Mutating a minibinder against DinB

The starting design is an 88-residue minibinder that sets three helices against the damage-inducible protein DinB from Bacillales. Each effect reported here comes from a model's assessment of the interface, so structures and outcomes alike are computed, not measured.

Target sequence, possibly one domain of the protein: MHELFLYNWQIREDWFRWCESLSEEELIQKRVGGMGSFLHTLYHVIDCEQIWVNQMLKEPVIQRNMEEIKKLNEVIDYSNEMKEKTNLFLIDYMNKKEAMDNVLKINRKDREPSFFPYDKVLLHICLHEVHHIGQLSIWARELNRKPVSSDILFRNIDLEFIE

Starting binder: GDADNAFRGPNGPLFREADALVDELDDKVDEQAAAGTQDRKALYAIIKKIKVVKAEAAKVLKSPSARQIFQDMIDAVDFAYLFMSMHQ

This is the structural model for those sequences.
């Protein structure tokens, strides 16, 4: 589980570096698929991680409007903040998971609650990002540029070097 | 209880307005989910109205208890964010 987050964060960082060569106009240019642009798709996968992790922590969701995000640095800063928070959650969860109930209850006014096992929520976060990152590779090829390599088999993923 | 007192007290109209907006948001989410669509602009428009009411609450609610009851009520909008996070 933690390894999938490490993988996704490495891929995400490489896409940030890849996107540094794009102008602000290119970053937000409307494209078919994903969340409509490089910038908003990268924002979206981070925002999904934030929403679900804060729900499991029983903390308020950070409420932003994706359409107000215009700059790559805003997305990079958001990713760094969430990566730190998620990493601490994962360490604590792995140390305590056998002693806890580990089911997320989502309440809604006058509606039946939803229940999600934490392990399934964590898989959802990871797989959701992989799905959306795949769209960036398509757009990169449409721009005649080499996409970031996403093969996990060739990634060095080591928990001891997460800081 | 303390919630009933907030809805019936001097700031009752503020609490009822926020409650109605949360209902509107949840209804819109259910409508979009049933249709298999997602119109983020429509959801953000309602959320913006809730943020306006939240800013007014910050000015007029003085009791920590009243502030917490109000915050708990509007935290119920988190499901709209969960809905928006799930897929495209």
């Amino acid at each position: 589980m933690h390894e999938l987050f490490l993988y996704n964060w490495q891929i995400r960082e490489d896409w940030f570096r890849w996107c540094e060569s794009l102008s602000e106009e290119e970053l937000i240019q409307k494209r078919v698929g994903g969340m409509g642009s490089f910038l908003h798709t990268l924002y979206h996968v981070i925002d999904c991680e934030q929403i679900w992790v804060n729900q499991m922590l029983k903390e308020p969701v950070i409420q932003r409007n994706m359409e107000e995000i215009k700059k790559l640095n805003e997305v990079i800063d958001y990713s760094n903040e969430m990566k730190e928070k998620t990493n601490l959650f994962l360490i604590d969860y792995m140390n305590k998971k056998e002693a806890m109930d580990n089911v997320l209850k989502i309440n809604r006014k006058d509606r039946e609650p939803s229940f999600f096992p934490y392990d399934k929520v964590l898989l959802h976060i990871c797989l959701h990002e992989v799905h959306h990152i795949g769209q960036l590779s398509i757009w990169a090829r449409e721009l005649n540029r080499k996409p970031v390599s996403s093969d996990i088999l060739f990634r060095n993923i080591d928990l001891e070097f997460i800081e | 209880g303390d919630a009933d007192n907030a809805f019936r007290g001097p700031n009752g109209p503020l609490f009822r307005e926020a409650d109605a907006l949360v209902d509107e948001l949840d209804d819109k989410v259910d409508e979009q989910a049933a249709a298999g669509t997602q119109d983020r602009k429509a959801l953000y428009a309602i959320i913006k109205k809730i943020k306006v009411v939240k800013a007014e609450a910050a000015k007029v609610l003085k009791s920590p208890s009243a502030r917490q009851i109000f915050q708990d009520m509007i935290d119920a909008v988190d499901f709209a964010y969960l809905f928006m996070s799930m897929h495209q």

On binder helix 1, Asp19, Asp23, Asp26, Asp27 and Asp30 form salt bridges with a basic target loop carrying Arg108, Lys109 and Arg111. From helix 2, Arg40 reaches target Met35 and His44, while Tyr44 and Lys51 meet target Asn65 and Gln63. Helix 3 lays Phe79, Tyr81 and Leu82 across a largely nonpolar target surface that includes Ile51, Trp52, Val61 and Ile106.

1. L82I improves predicted binding over the starting design. On helix 3, isoleucine keeps leucine's contacts with target Trp52, Gln55 and Ile106 but gives up Ile51. Binder Lys51 settles against target Gln63, and binder Arg40 leaves its two partners. The β-branched side chain may fit this surface better, though the contacts alone do not explain the gain. This candidate becomes the incumbent.

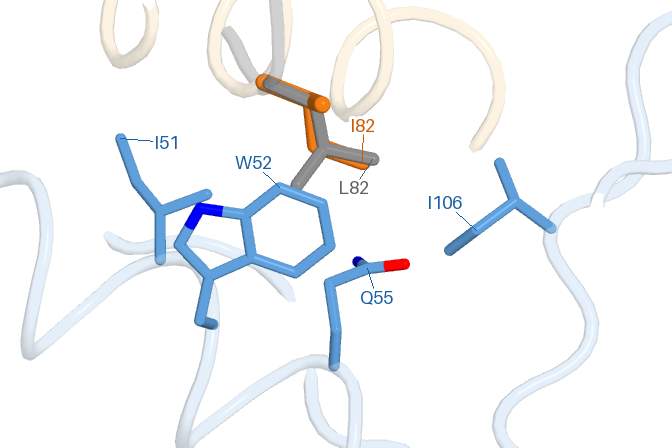
L82I beside target Ile51, Trp52, Gln55 and Ile106, with the old side chain gray, the new one orange and target residues blue. Here and below, any dashes link polar atoms that lie close in one sampled model; the text goes by what most predictions agree on, which may be fewer bonds.

2. N5D is predicted to be neutral. Neither asparagine nor aspartate in this binder loop holds a contact with the target, so the added charge probably has little to act on. The incumbent stays.

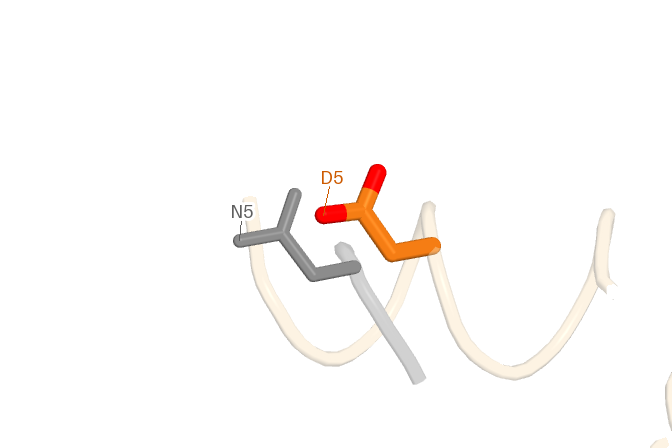
N5D, with no target residue near enough to draw.

3. D30K is strongly disfavored by the calculation and is dropped. Asp30 on helix 1 bridges target Arg108 and Arg111, whereas with lysine the model cannot place the binder reliably. The likely cause is that attraction to two arginines turns into repulsion.

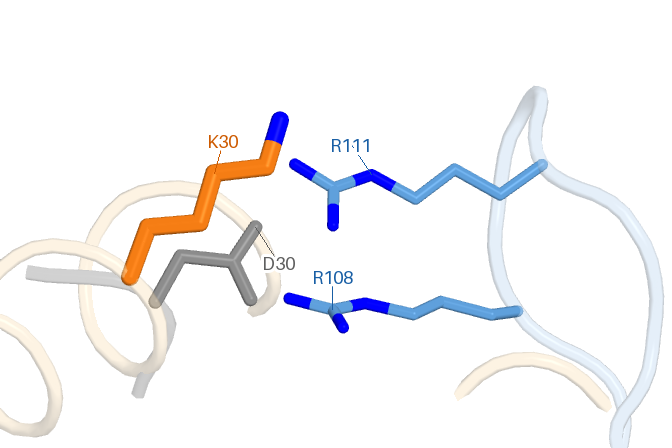
D30K with target Arg108 and Arg111.

4. With Q71E, predicted binding is essentially unchanged. This helix 3 position has no lasting target partner as either an amide or an acid, and the mutation is not kept.

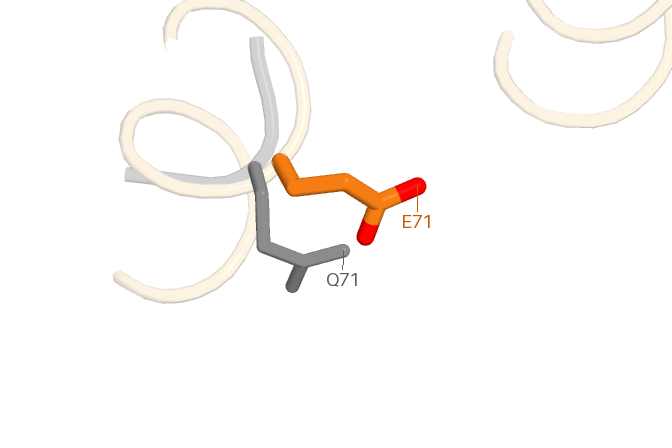
Q71E, with no target residue in drawing range.

5. R8K/D26N is expected to be a stronger binder than the incumbent. Binder loop position 8 stays clear of the target. On helix 1, Asn26 trades the aspartate's salt bridge with target Arg108 for a backbone hydrogen bond to that residue and contact with target Arg111, two interactions also seen in the starting design. Binder Val22 and Asp72 now touch target Lys109, although binder Asp23 comes near the like-charged target Asp110. A closer fit along the basic loop is plausible, but neither mutation is tested alone. Both pass into the new incumbent.

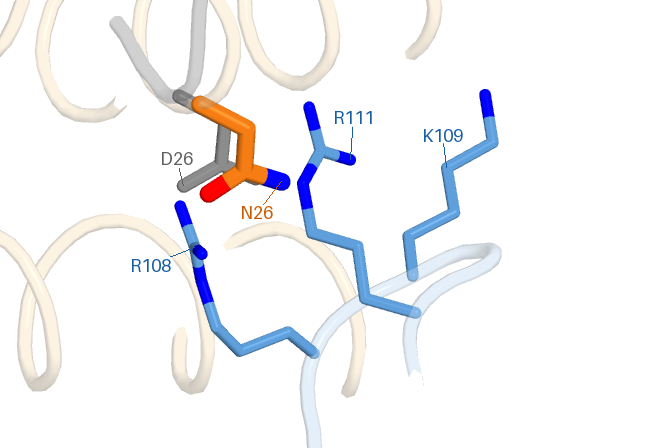
D26N with target Arg108, Lys109 and Arg111.

6. N26G sharply reduces predicted binding. Glycine keeps the backbone hydrogen bond to target Arg108 but has no side chain to rest on Arg111. Binder Val22 and Asp72 lose target Lys109, and binder Asp75 loses target Asn107. Lost packing and a more flexible helix may both contribute, and Asn26 stays.

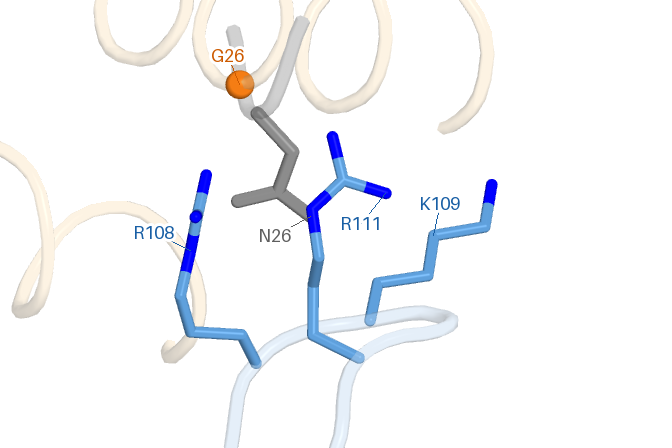
N26G with target Arg108, Lys109 and Arg111.

7. V77R is predicted to be highly deleterious. Val77 on helix 3 sits against target Gln63, while arginine finds no steady partner. Binder Arg40 gains a salt bridge to target Asp47, but binder Asn26 loses target Arg108 and Arg111, and binder Asp27 loses its bridge to the latter. The long, charged side chain seems to shift how the binder sits, and valine is retained.

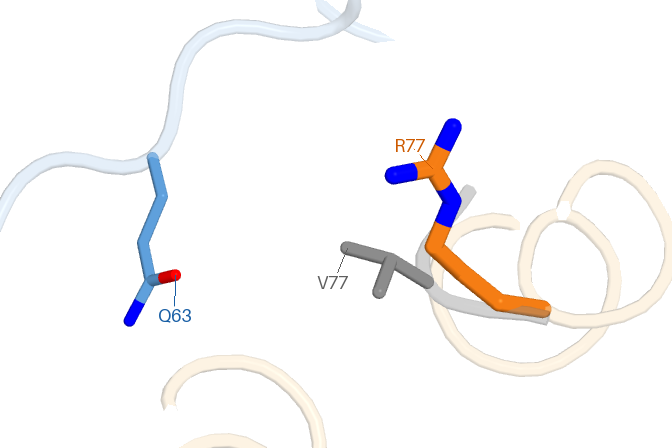
V77R with target Gln63.

8. Q32M/K48E is less likely to bind, by the model, and is set aside. Neither position, on helices 1 and 2 respectively, engages the target before or after. Binder Gln88 gains a hydrogen bond to target His131, while binder Asp72 and Asp75 leave the basic loop. The effect appears indirect and cannot be assigned to either mutation.

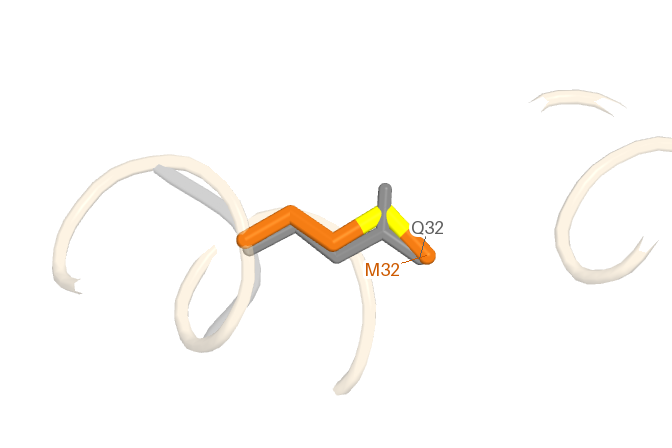
Q32M, with no target residue close enough to show.

9. I82F/H87N is expected to be a much weaker binder. Phe82 keeps target Trp52 and Ile106 but exchanges Gln55 for Phe116. In the binder's terminal loop, His87 lies against target His131 and His132 and hydrogen-bonds to the latter, whereas Asn87 only grazes target His44. Binder Asn26 and Asp27 also lose target Arg111. Extra bulk, lost histidine contacts or both could be responsible, and neither mutation is kept.

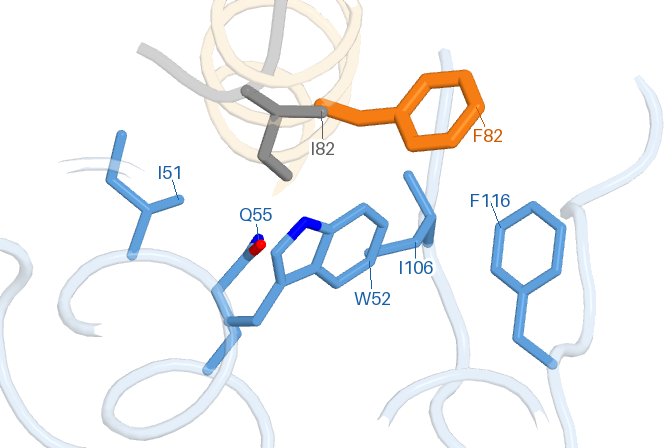
I82F with target Ile51, Trp52, Gln55, Ile106 and Phe116.

10. P10E/S85Q leaves predicted binding about where it was. Binder loop position 10 remains off the interface. On helix 3, Gln85 keeps target Cys48 and adds Ile51, but lacks serine's backbone hydrogen bond to target His128. Elsewhere, gains at target Pro60 and Val61 may offset losses at Ile106. The incumbent stands.

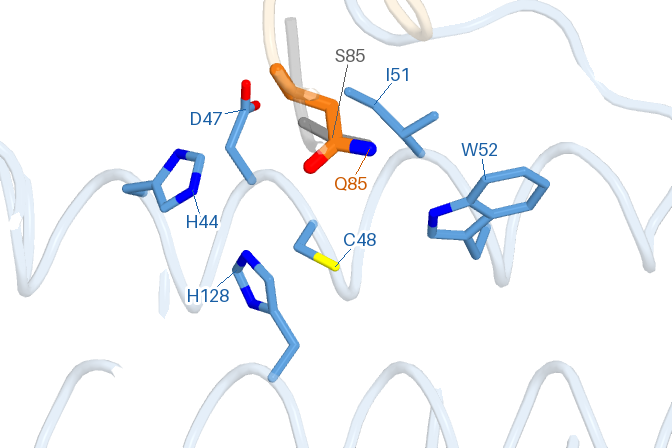
S85Q among target residues including Cys48, Ile51 and His128.

11. K51E/Y81F is heavily disfavored by the calculation. On helix 2, Glu51 scarcely reaches target Gln63, against which lysine rests. On helix 3, Phe81 keeps the ring contacts with target Ile51, Val61 and Gln63 but cannot hydrogen-bond to the backbone of target Arg64. Contacts with the basic loop also thin, despite gains elsewhere. This candidate alone cannot separate the two mutations, and it is dropped.

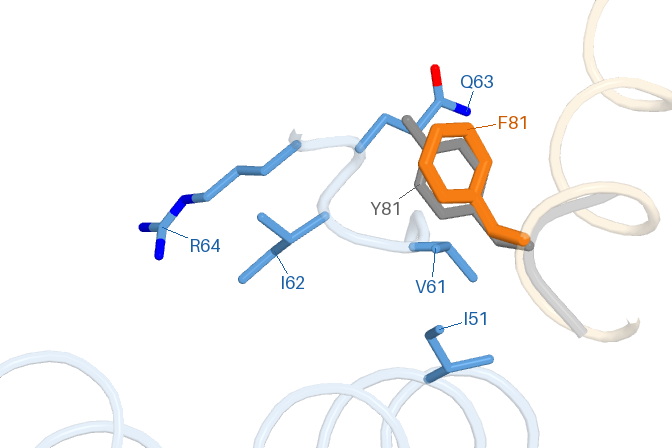
Y81F, from K51E/Y81F, with target Ile51, Val61, Gln63 and Arg64.

12. Y81F alone reduces predicted binding, so Tyr81 stays. The ring contacts again survive while the bond to the target Arg64 backbone disappears, suggesting that the hydroxyl helps anchor the binder. The loss is smaller than for the pair, which implies that K51E adds a cost of its own there.

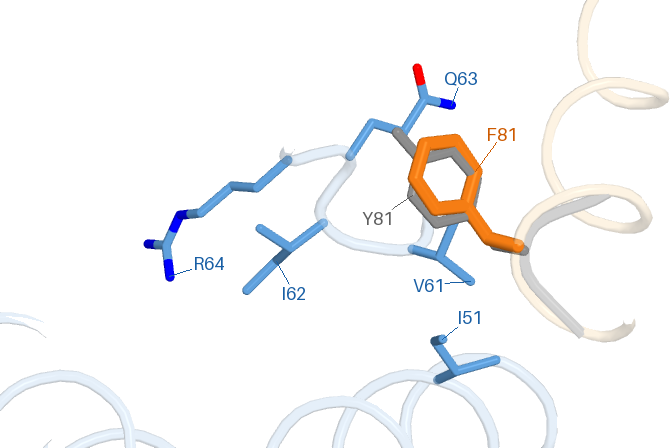
Y81F alone with target Ile51, Val61, Gln63 and Arg64.

13. D30H makes the design far less likely to bind, by the model. Aspartate's salt bridges to target Arg108 and Arg111 give way to a complex with no dependable arrangement. Since histidine is mostly neutral, losing the negative charge may be enough to do the damage, even without reversing it. Asp30 is retained.

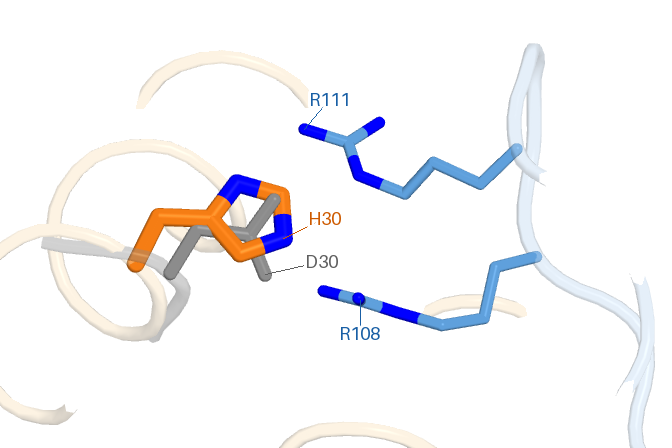
D30H laid onto the earlier design's pose, with target Arg108 and Arg111.

14. H87D is predicted to be deleterious and is not adopted. Aspartate keeps the hold on target His132 and adds hydrogen bonds to target His44 and His128, but loses His131. Binder Val22, Asp72 and Asp75 also come away from the basic loop. The new bonds apparently do not repay the lost packing.

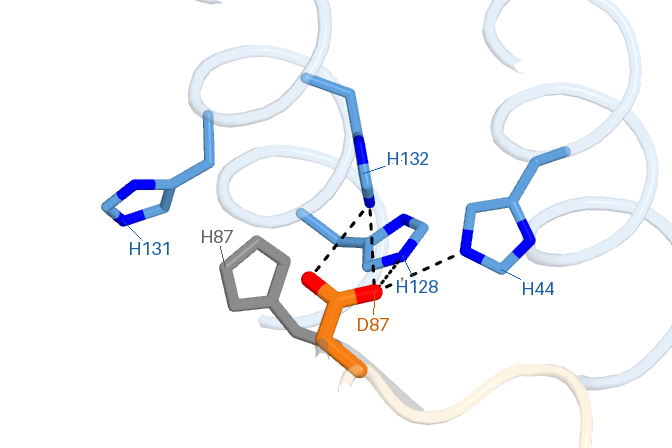
H87D with target His44, His128, His131 and His132.

15. Q88M is neither favored nor disfavored by the calculation. The binder's last residue only brushes target Met35 as glutamine and has no stable partner as methionine, so little seems to be at stake. The incumbent is unchanged.

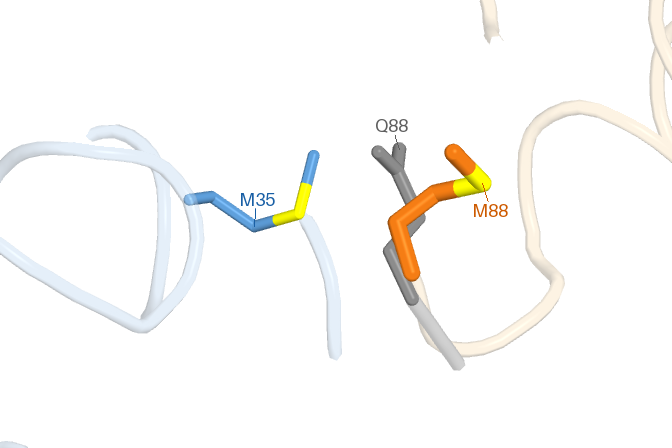
Q88M with target Met35.

16. For F79Y, the predicted effect is neutral. Either ring on helix 3 lies against target Ile106 and Arg108, and the added hydroxyl appears to be tolerated without finding a partner. Phe79 stays.

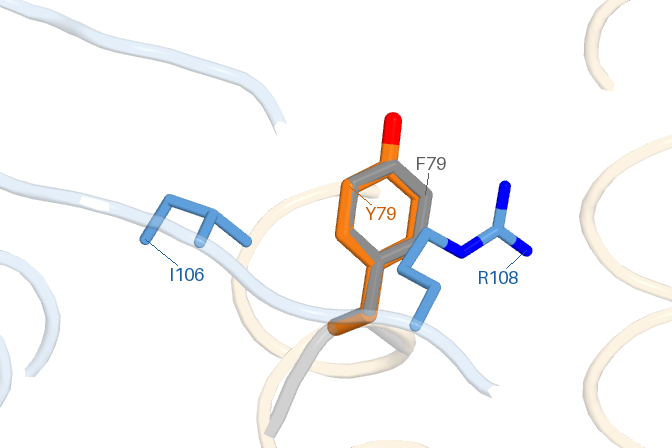
F79Y with target Ile106 and Arg108.

17. K51L greatly reduces predicted binding and is rejected. Like glutamate, leucine makes only glancing contact with target Gln63. Binder Tyr44 loses target Asn65, and binder Asn26 loses its backbone hydrogen bond to target Arg108. Lysine's reach, its charge or both probably help seat helix 2.

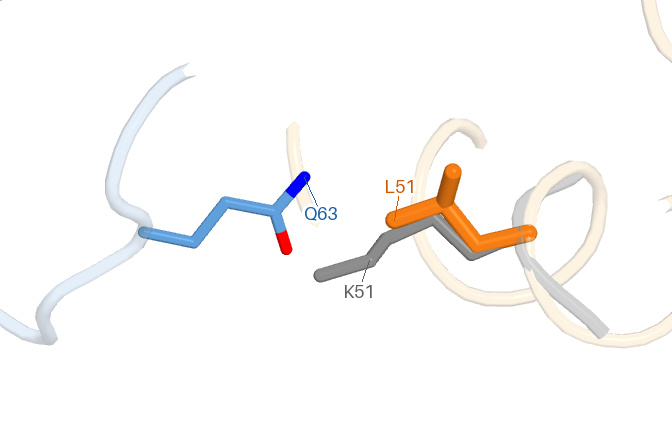
K51L with target Gln63, the old binder laid onto the new pose.

The best design overall is candidate 5, which carries R8K/D26N/L82I. It is expected to be a much stronger binder than the starting design, and its interface is predicted with confidence.

Final binder: GDADNAFKGPNGPLFREADALVDELNDKVDEQAAAGTQDRKALYAIIKKIKVVKAEAAKVLKSPSARQIFQDMIDAVDFAYIFMSMHQ

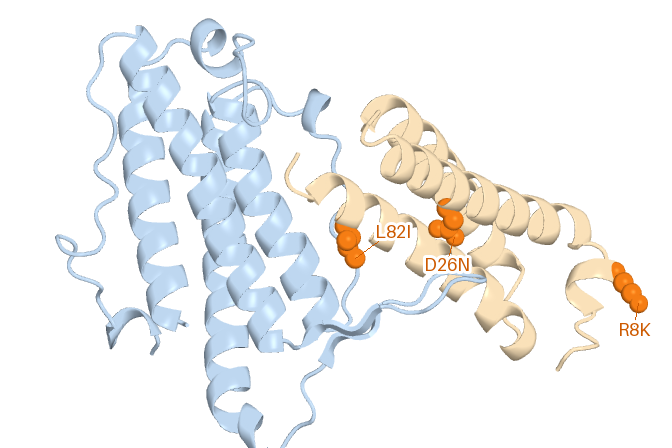
The final complex, with the target pale blue, the binder pale orange and the side chains changed by R8K/D26N/L82I as orange spheres.

Against this target, the predictions favor an acidic face on binder helix 1 opposite target Arg108, Lys109 and Arg111. Binder Asp30 has the clearest support, while Asp19, Asp23 and Asp27 form modelled salt bridges but are not tested. Position 26 need not be charged: asparagine, resting on target Arg111, serves far better than glycine.

Around target Gln63, the predictions favor a long, basic Lys51, a compact Val77 and a Tyr81 whose hydroxyl reaches the target backbone. They prefer isoleucine to leucine at binder position 82, against target Trp52 and Ile106, and accept phenylalanine or tyrosine at 79. At binder position 87, histidine is preferred to aspartate beside the target's histidines.

The changes to avoid in the binder, by the model, are removing the acid at 30, placing glycine at 26 or arginine at 77, replacing Lys51 with leucine or glutamate, and stripping the Tyr81 hydroxyl. I82F/H87N and Q32M/K48E are disfavored as pairs, the latter a reminder that positions without target contacts can still matter. The substitutions tried at peripheral positions 5, 71 and 88 make little predicted difference.